Researcher: The target is a globin from Leptospira: MNSLTKNQTQSLSESFEIINLDKVKFAELVFAFLKFNHPKYENIFNNVKIEDVRSFMGSVREVVTSSSHDFLFPKAIRNFGSECLKICGRPEDILHLEKAWSFGMEEWLGPWHTLEIEESWKEVFNITYLSFTETLQWS

The starting minibinder is: MSEREKRIAKLRREALGKILKLIRGYEGELDEAEDDPEKTEKLLEELYKKIQPVEEDFYRKAQ

Here is the predicted structure of the unmutated complex.
């Protein structure tokens, strides 16, 4: 499993601190973009409980806090991937969530959004997607 | 990246550093207010008021 650079882990940590000011509202923003881009997710707000939102955002926090730890990061990535699948259903559809996440980050951060932040989260989603193909090989 | 873009990126980094310090200063109170939406909203309003002059300073310097 690929590791993140120091700049990437810093970008994740800093952007997450801003997200975490209101993680439920941020998640709602991401899900709104997901639904807008892909109407098959229409039921996300209607059926998703606050506990599910908190579980998803908790898995994001675990990825961020473990991102510099070689032994903890793969486990956090697998847990995050499991949470992504609860939303998307299939590993190949995680890219829908990645794009929605990117739109949510840009909207939430406004002038503080950077290409480095966008690319750092993109790498997290890429590592997560790849973890499903690698897991099948070793399970 | 142009010289101007590099200067603005450095100014943005500095402003973001100040904003993050302000957020960290409120983390304890926000954690304690987690189950009190009115207190949370009031704390966030106070925090945003402290962030605003940092943003204004950034925009002025980035011109």
């Amino acid at each position: 499993m690929n590791s993140l650079t120091k700049n990437q882990t810093q970008s994740l940590s800093e952007s997450f601190e801003i997200i975490n000011l209101d993680k439920v509202k941020f998640a709602e923003l991401v899900f709104a973009f997901l639904k807008f881009n892909h109407p098959k997710y229409e039921n996300i707000f209607n059926n998703v409980k606050i506990e599910d939102v908190r579980s998803f955002m908790g898995s994001v926090r675990e990825v961020v806090t473990s991102s510099s730890h070689d032994f903890l990061f793969p486990k956090a990535i697998r847990n995050f991937g499991s949470e992504c699948l609860k939303i998307c259903g299939r590993p190949e559809d995680i890219l829908h969530l990645e794009k929605a996440w990117s739109f949510g980050m840009e909207e939430w951060l406004g002038p503080w959004h950077t290409l480095e932040i966008e690319e750092s989260w993109k790498e997290v989603f890429n590592i997560t997607y790849l973890s499903f193909t690698e897991t099948l090989q070793w399970s | 990246m142009s010289e101007r873009e590099k200067r603005i990126a450095k100014l943005r980094r500095e402003a973001l550093g100040k904003i993050l310090k302000l957020i960290r200063g409120y983390e304890g109170e926000l954690d304690e207010a987690e189950d009190d939406p009115e207190k949370t909203e009031k704390l966030l309003e106070e925090l945003y008021k402290k962030i605003q002059p940092v943003e204004e300073d950034f925009y002025r310097k980035a011109q």

Modeller: Every structure and effect described here comes from computational prediction, not measurement.

Researcher: Is the binder mutation F58E likely to strengthen binding?

Modeller: No, it probably weakens it greatly. Phe58 rests against the target's Trp112, whereas with glutamate the binder cannot be placed reliably. A charge is presumably a poor substitute for a ring beside tryptophan.

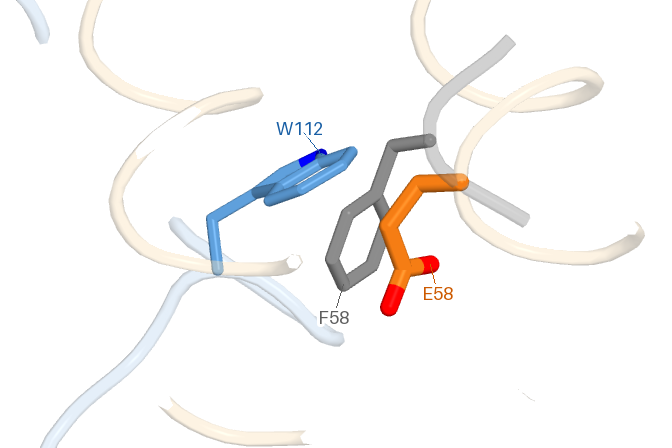
F58E near the target's Trp112, with the old side chain gray, the new one orange and the target blue. Here and below, any dashes link polar atoms that lie close in one sampled model; some don't hold up in repeat predictions, and the text doesn't count them.

Researcher: Claim: the E27R variant and the starting design bind about equally. True or false?

Modeller: False; it is predicted to bind better and becomes the incumbent, the design to beat. Glu27, in helix 1, sits near the target's negatively charged Glu17. Arginine only grazes the target's Asn20 and Leu21, so the gain may come from relieving repulsion.

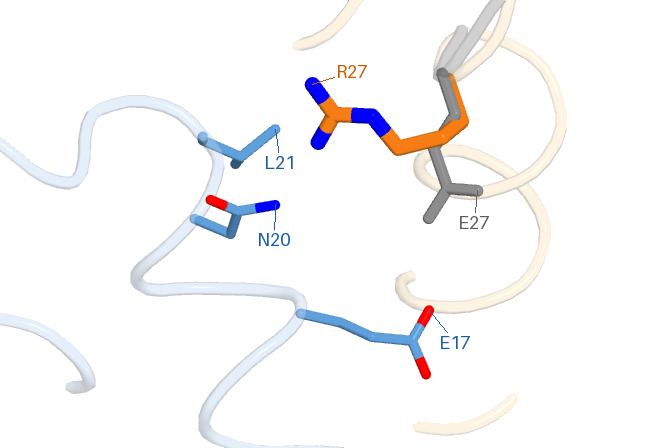
E27R with the target's Glu17, Asn20 and Leu21.

Researcher: Is it true, as my colleague thinks, that E55K binds more poorly than the incumbent?

Modeller: No, predicted binding is comparable, so the incumbent stays. In helix 2, lysine loses glutamate's hydrogen bond to the target's Trp112 but lies against both that residue and Pro111. The bond appears dispensable.

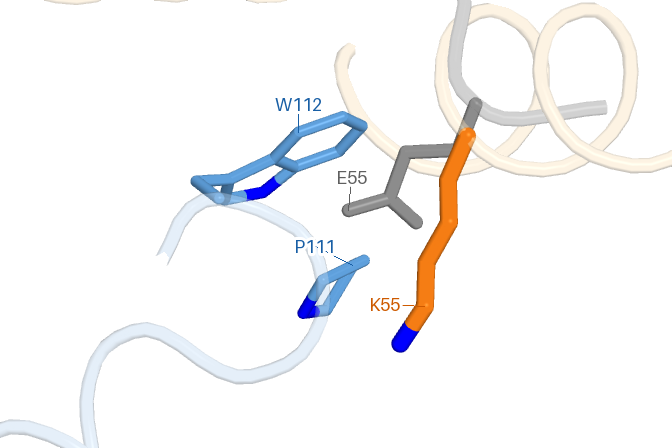
E55K with the target's Pro111 and Trp112.

Researcher: How does A15G with L44N compare with the incumbent in affinity?

Modeller: It is predicted to do better, and both mutations carry forward. Glycine gives up most of alanine's contact with the target's Trp112, while Asn44 keeps leucine's contact with the target's Leu21 and hydrogen-bonds to its backbone. The binder's Val54, Glu55 and Phe58 gain contacts on the Pro111–Trp112 loop, perhaps because glycine makes room, but neither mutation is tested alone.

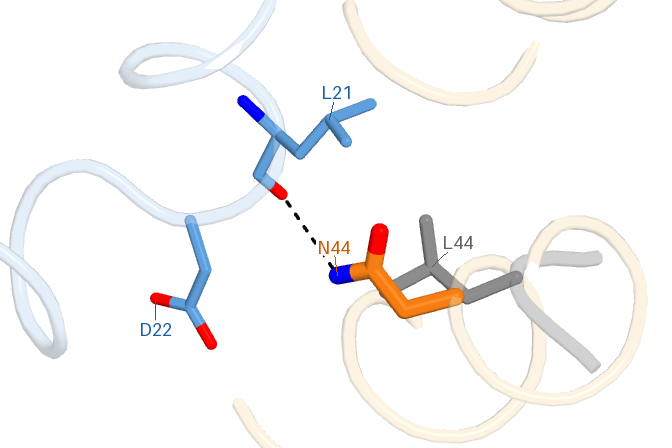
L44N with the target's Leu21 and Asp22.

Researcher: Is I19V with N44L likely to strengthen binding?

Modeller: Yes, that is the prediction, and this becomes the incumbent. Valine, like isoleucine, meets the target's Trp112, and the restored Leu44 touches the target's Leu21 without the hydrogen bond. Asn44 is thus unnecessary, and the smaller side chains at binder positions 15 and 19 may together accommodate the tryptophan better.

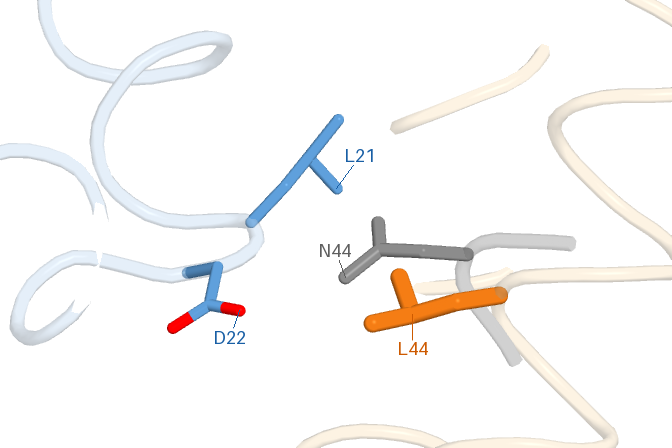
N44L with the target's Leu21 and Asp22.

Researcher: Claim: L30F and the incumbent bind about equally. True or false?

Modeller: False; modelled binding is worse. Leu30, in helix 1, only brushes the target's Leu21, while phenylalanine presses against it. That added contact does not explain the loss.

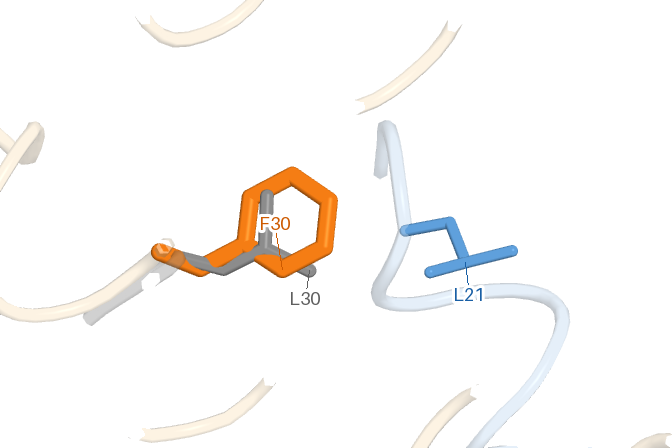
L30F with the target's Leu21.

Researcher: My colleague expects E55I with E56D to bind more poorly. Is that so?

Modeller: No, computed binding is comparable, and neither is kept. Isoleucine covers the target's Pro111 and Trp112 as glutamate does, suggesting that the charge matters little. Binder position 56 makes no lasting target contact with either side chain.

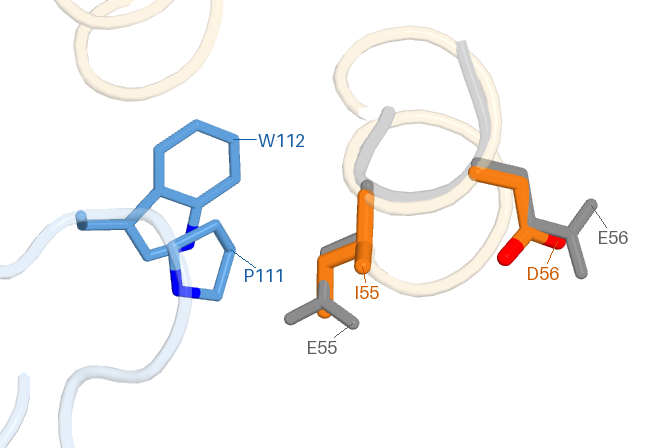
E55I and E56D with the target's Pro111 and Trp112.

Researcher: How does R24I with R27K compare with the incumbent?

Modeller: Its predicted affinity falls short. Arg24 forms a salt bridge with the target's Glu17, whereas isoleucine makes no stable contact. Lys27 picks up a bridge to that glutamate, apparently without making up the difference.

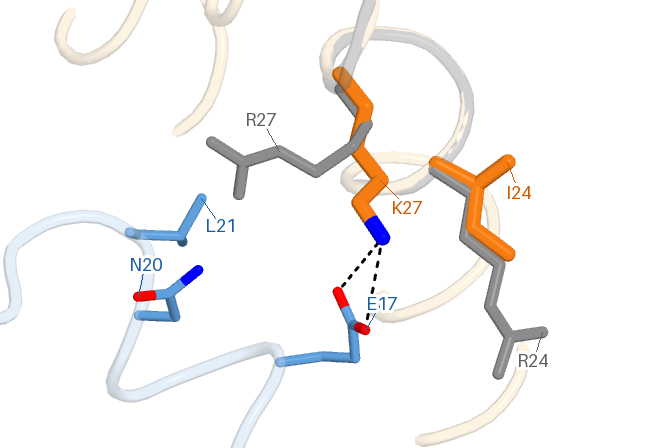
R24I and R27K with the target's Glu17, Asn20 and Leu21.

Researcher: Is E55T with Y59E likely to strengthen binding?

Modeller: No, it is probably neutral, and the incumbent stays. Glu55 lies against the target's Pro111 and Trp112, and Tyr59 against that proline. Both replacements only skim their partners, so these contacts seem to contribute little.

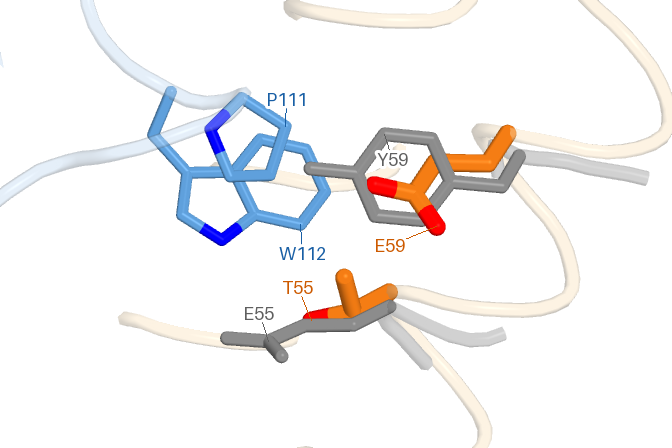
E55T and Y59E with the target's Pro111 and Trp112.

Researcher: Claim: R12L with L44F binds about as well as the incumbent. True or false?

Modeller: False; it is predicted to bind far worse. In helix 1, Leu12 still meets the target's Trp112 but cannot make arginine's hydrogen bond to the Pro111 backbone. Phe44 keeps the contact with the target's Leu21. The missing bond is a plausible cause, though the bulkier ring could contribute.

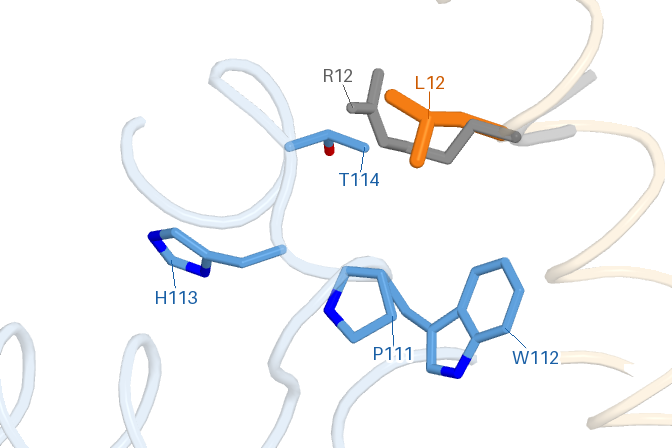
R12L with the target's Pro111, Trp112, His113 and Thr114.

Researcher: Does R12L with L30A bind more poorly than the incumbent, as my colleague thinks?

Modeller: Yes, far more poorly in the prediction. The bond to the target's Pro111 is again missing, and Leu12 hardly reaches that loop. Binder residues 30 and 44 also lose touch with the target's Leu21. New contacts from the binder's Tyr26 and Arg27 apparently cannot compensate.

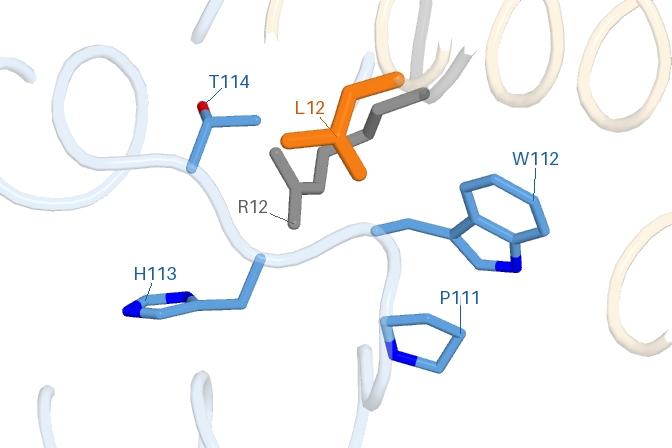
R12L beside the target's loop from Pro111 to Thr114.

Researcher: How does the affinity of L47M with F58W compare?

Modeller: It is expected to fall far short. Methionine keeps leucine's contact with the target's Leu21, and tryptophan keeps phenylalanine's with the target's Pro111 and Trp112. The contacts leave the loss unexplained, although the larger ring may fit poorly.

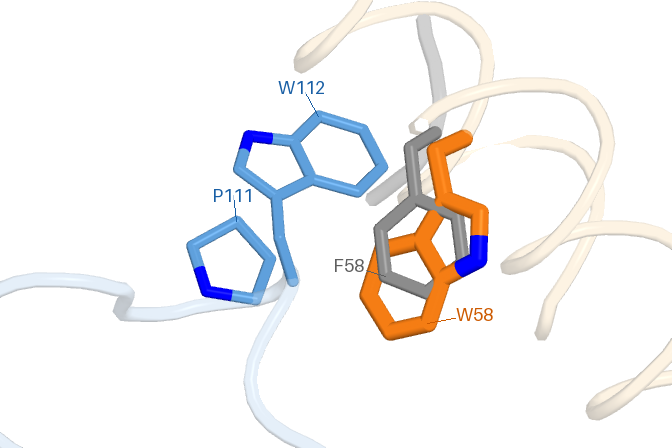
F58W with the target's Pro111 and Trp112.

Researcher: Is L44V with Y59M likely to strengthen binding?

Modeller: No, it probably weakens it. Valine loses most of leucine's contact with the target's Leu21, and methionine most of tyrosine's with the target's Pro111. Since loosening the latter is tolerated in the E55T and Y59E variant, the shorter valine is the likelier cause.

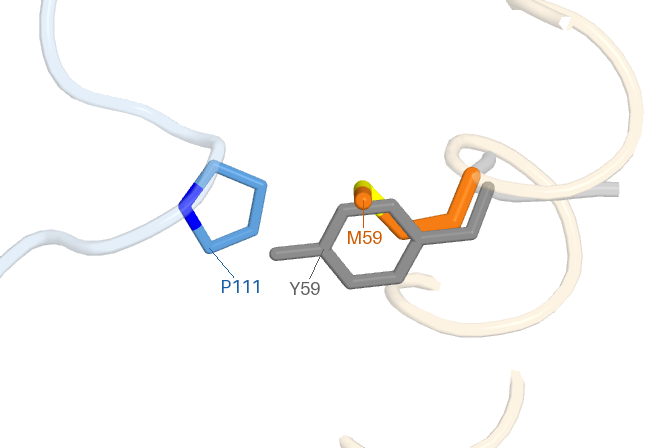
Y59M with the target's Pro111.

Researcher: Claim: R12Y with L30Y binds about as well as the incumbent. True or false?

Modeller: False; computed binding is far worse. Tyr12 hydrogen-bonds to the target backbone at Trp112 instead of Pro111, and Tyr30 bonds to it at Leu21, which leucine only brushes. These bonds seem unable to replace Arg12's, though a ring at binder position 30 may also hurt, as in L30F.

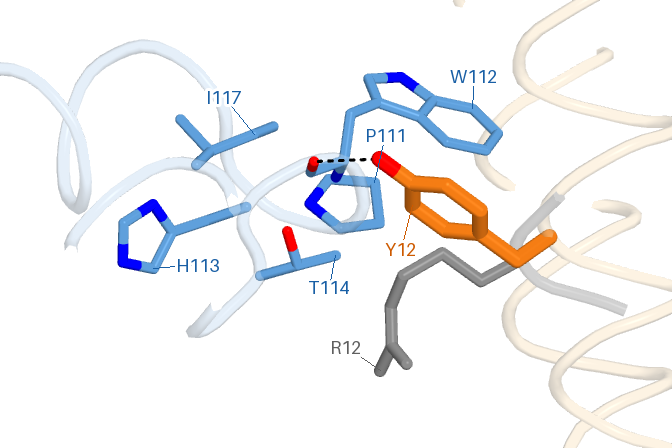
R12Y with the target's Pro111, Trp112, His113, Thr114 and Ile117.

Researcher: My colleague thinks R24L with F58L binds more poorly. Do you agree?

Modeller: Yes, the predicted loss is large. Leu24 gives up the salt bridge to the target's Glu17, although the binder's Arg27 forms one. Leu58 still meets the target's Pro111 and Trp112 but lacks an aromatic face, and the binder's Arg12 and Leu20 lose some packing. Either mutation could be responsible.

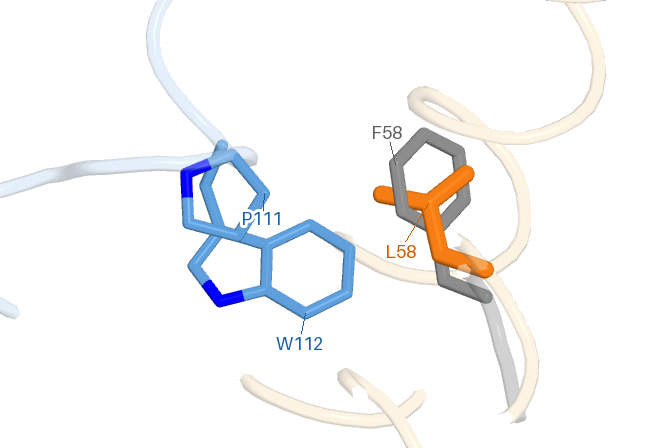
F58L with the target's Pro111 and Trp112.

Researcher: How does L20M with L30K compare with the incumbent?

Modeller: Its modelled affinity is far lower. Met20 keeps leucine's contacts with the target's Glu14 and Glu17 and adds Ile18, while Lys30 loses the light touch on the target's Leu21. The Glu17 salt bridge shifts from the binder's Arg24 to Arg27, which may signal a poorer fit along this target helix.

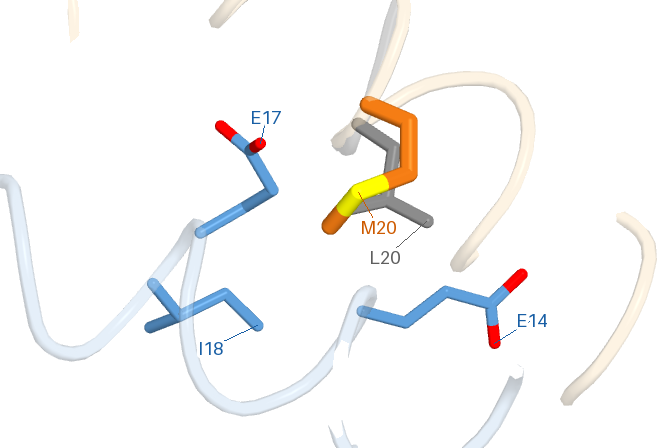
L20M with the target's Glu14, Glu17 and Ile18.

Researcher: Is L47V with Y59W likely to strengthen binding?

Modeller: No, it is probably neutral and is not kept. Valine preserves the contact with the target's Leu21, and tryptophan the one with its Pro111, so both sites seem to tolerate some change in size.

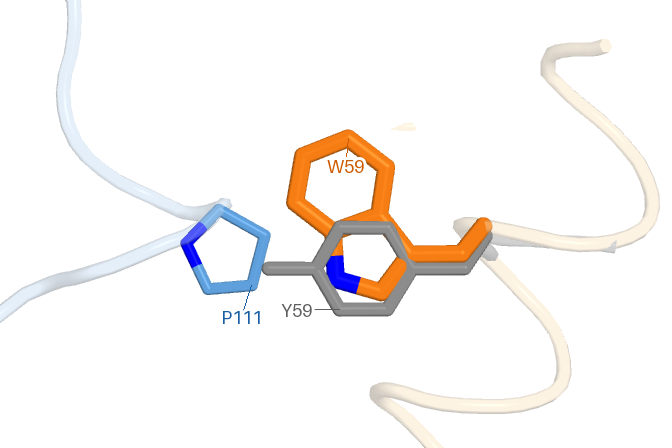
Y59W with the target's Pro111.

Researcher: Claim: Y59E alone and the incumbent bind about equally. True or false?

Modeller: True, as predicted, so the incumbent stays. Glutamate gives up most of tyrosine's contact with the target's Pro111, which supports a minor role for that ring.

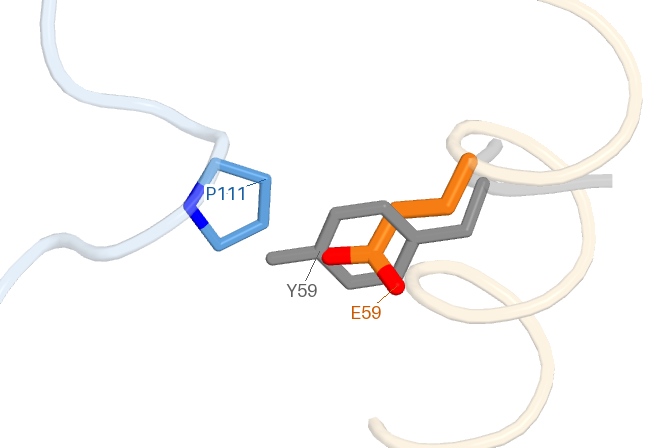
Y59E with the target's Pro111.

Researcher: Which design ranks best overall?

Modeller: The one carrying A15G, I19V and E27R, predicted to bind far better than the start: MSEREKRIAKLRREGLGKVLKLIRGYRGELDEAEDDPEKTEKLLEELYKKIQPVEEDFYRKAQ

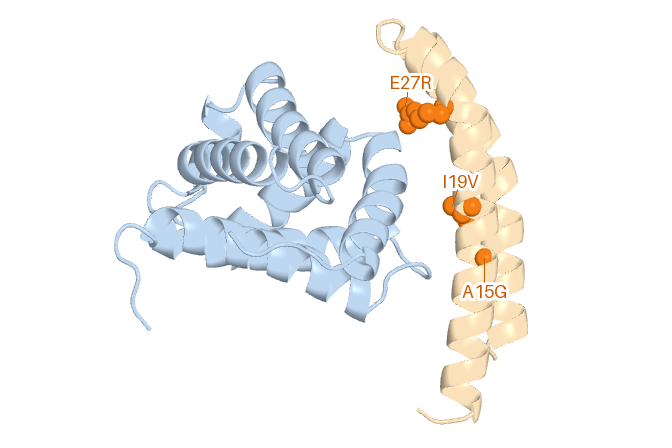
The final complex, with the target pale blue, the binder pale orange and the side chains that differ from the start as orange spheres.

Researcher: What does this target want from a binder?

Modeller: The predictions favor covering two patches. At the target's Pro111–Trp112 loop, they favor the binder's Arg12 bonding to the backbone, with Phe58, Leu16, Val19 and Val54 forming a nonpolar surface around the tryptophan. Small residues at 15 and 19 help as a pair.

On the target helix, Glu14 and Glu17 pair with the binder's Arg13 and Arg24, and binder position 27 does better with arginine than glutamate. The binder's Leu20 lies along those target glutamates, while its Ile23, Leu44, Leu47 and Tyr48 provide hydrophobic cover for the target's Leu21. Binder positions 55 and 59 tolerate varied chemistry.

The predictions argue against glutamate at binder positions 27 or 58 and phenylalanine at 30. They also discourage replacing Arg12, Leu20 or Arg24, or resizing Phe58, though that evidence comes only from paired mutations.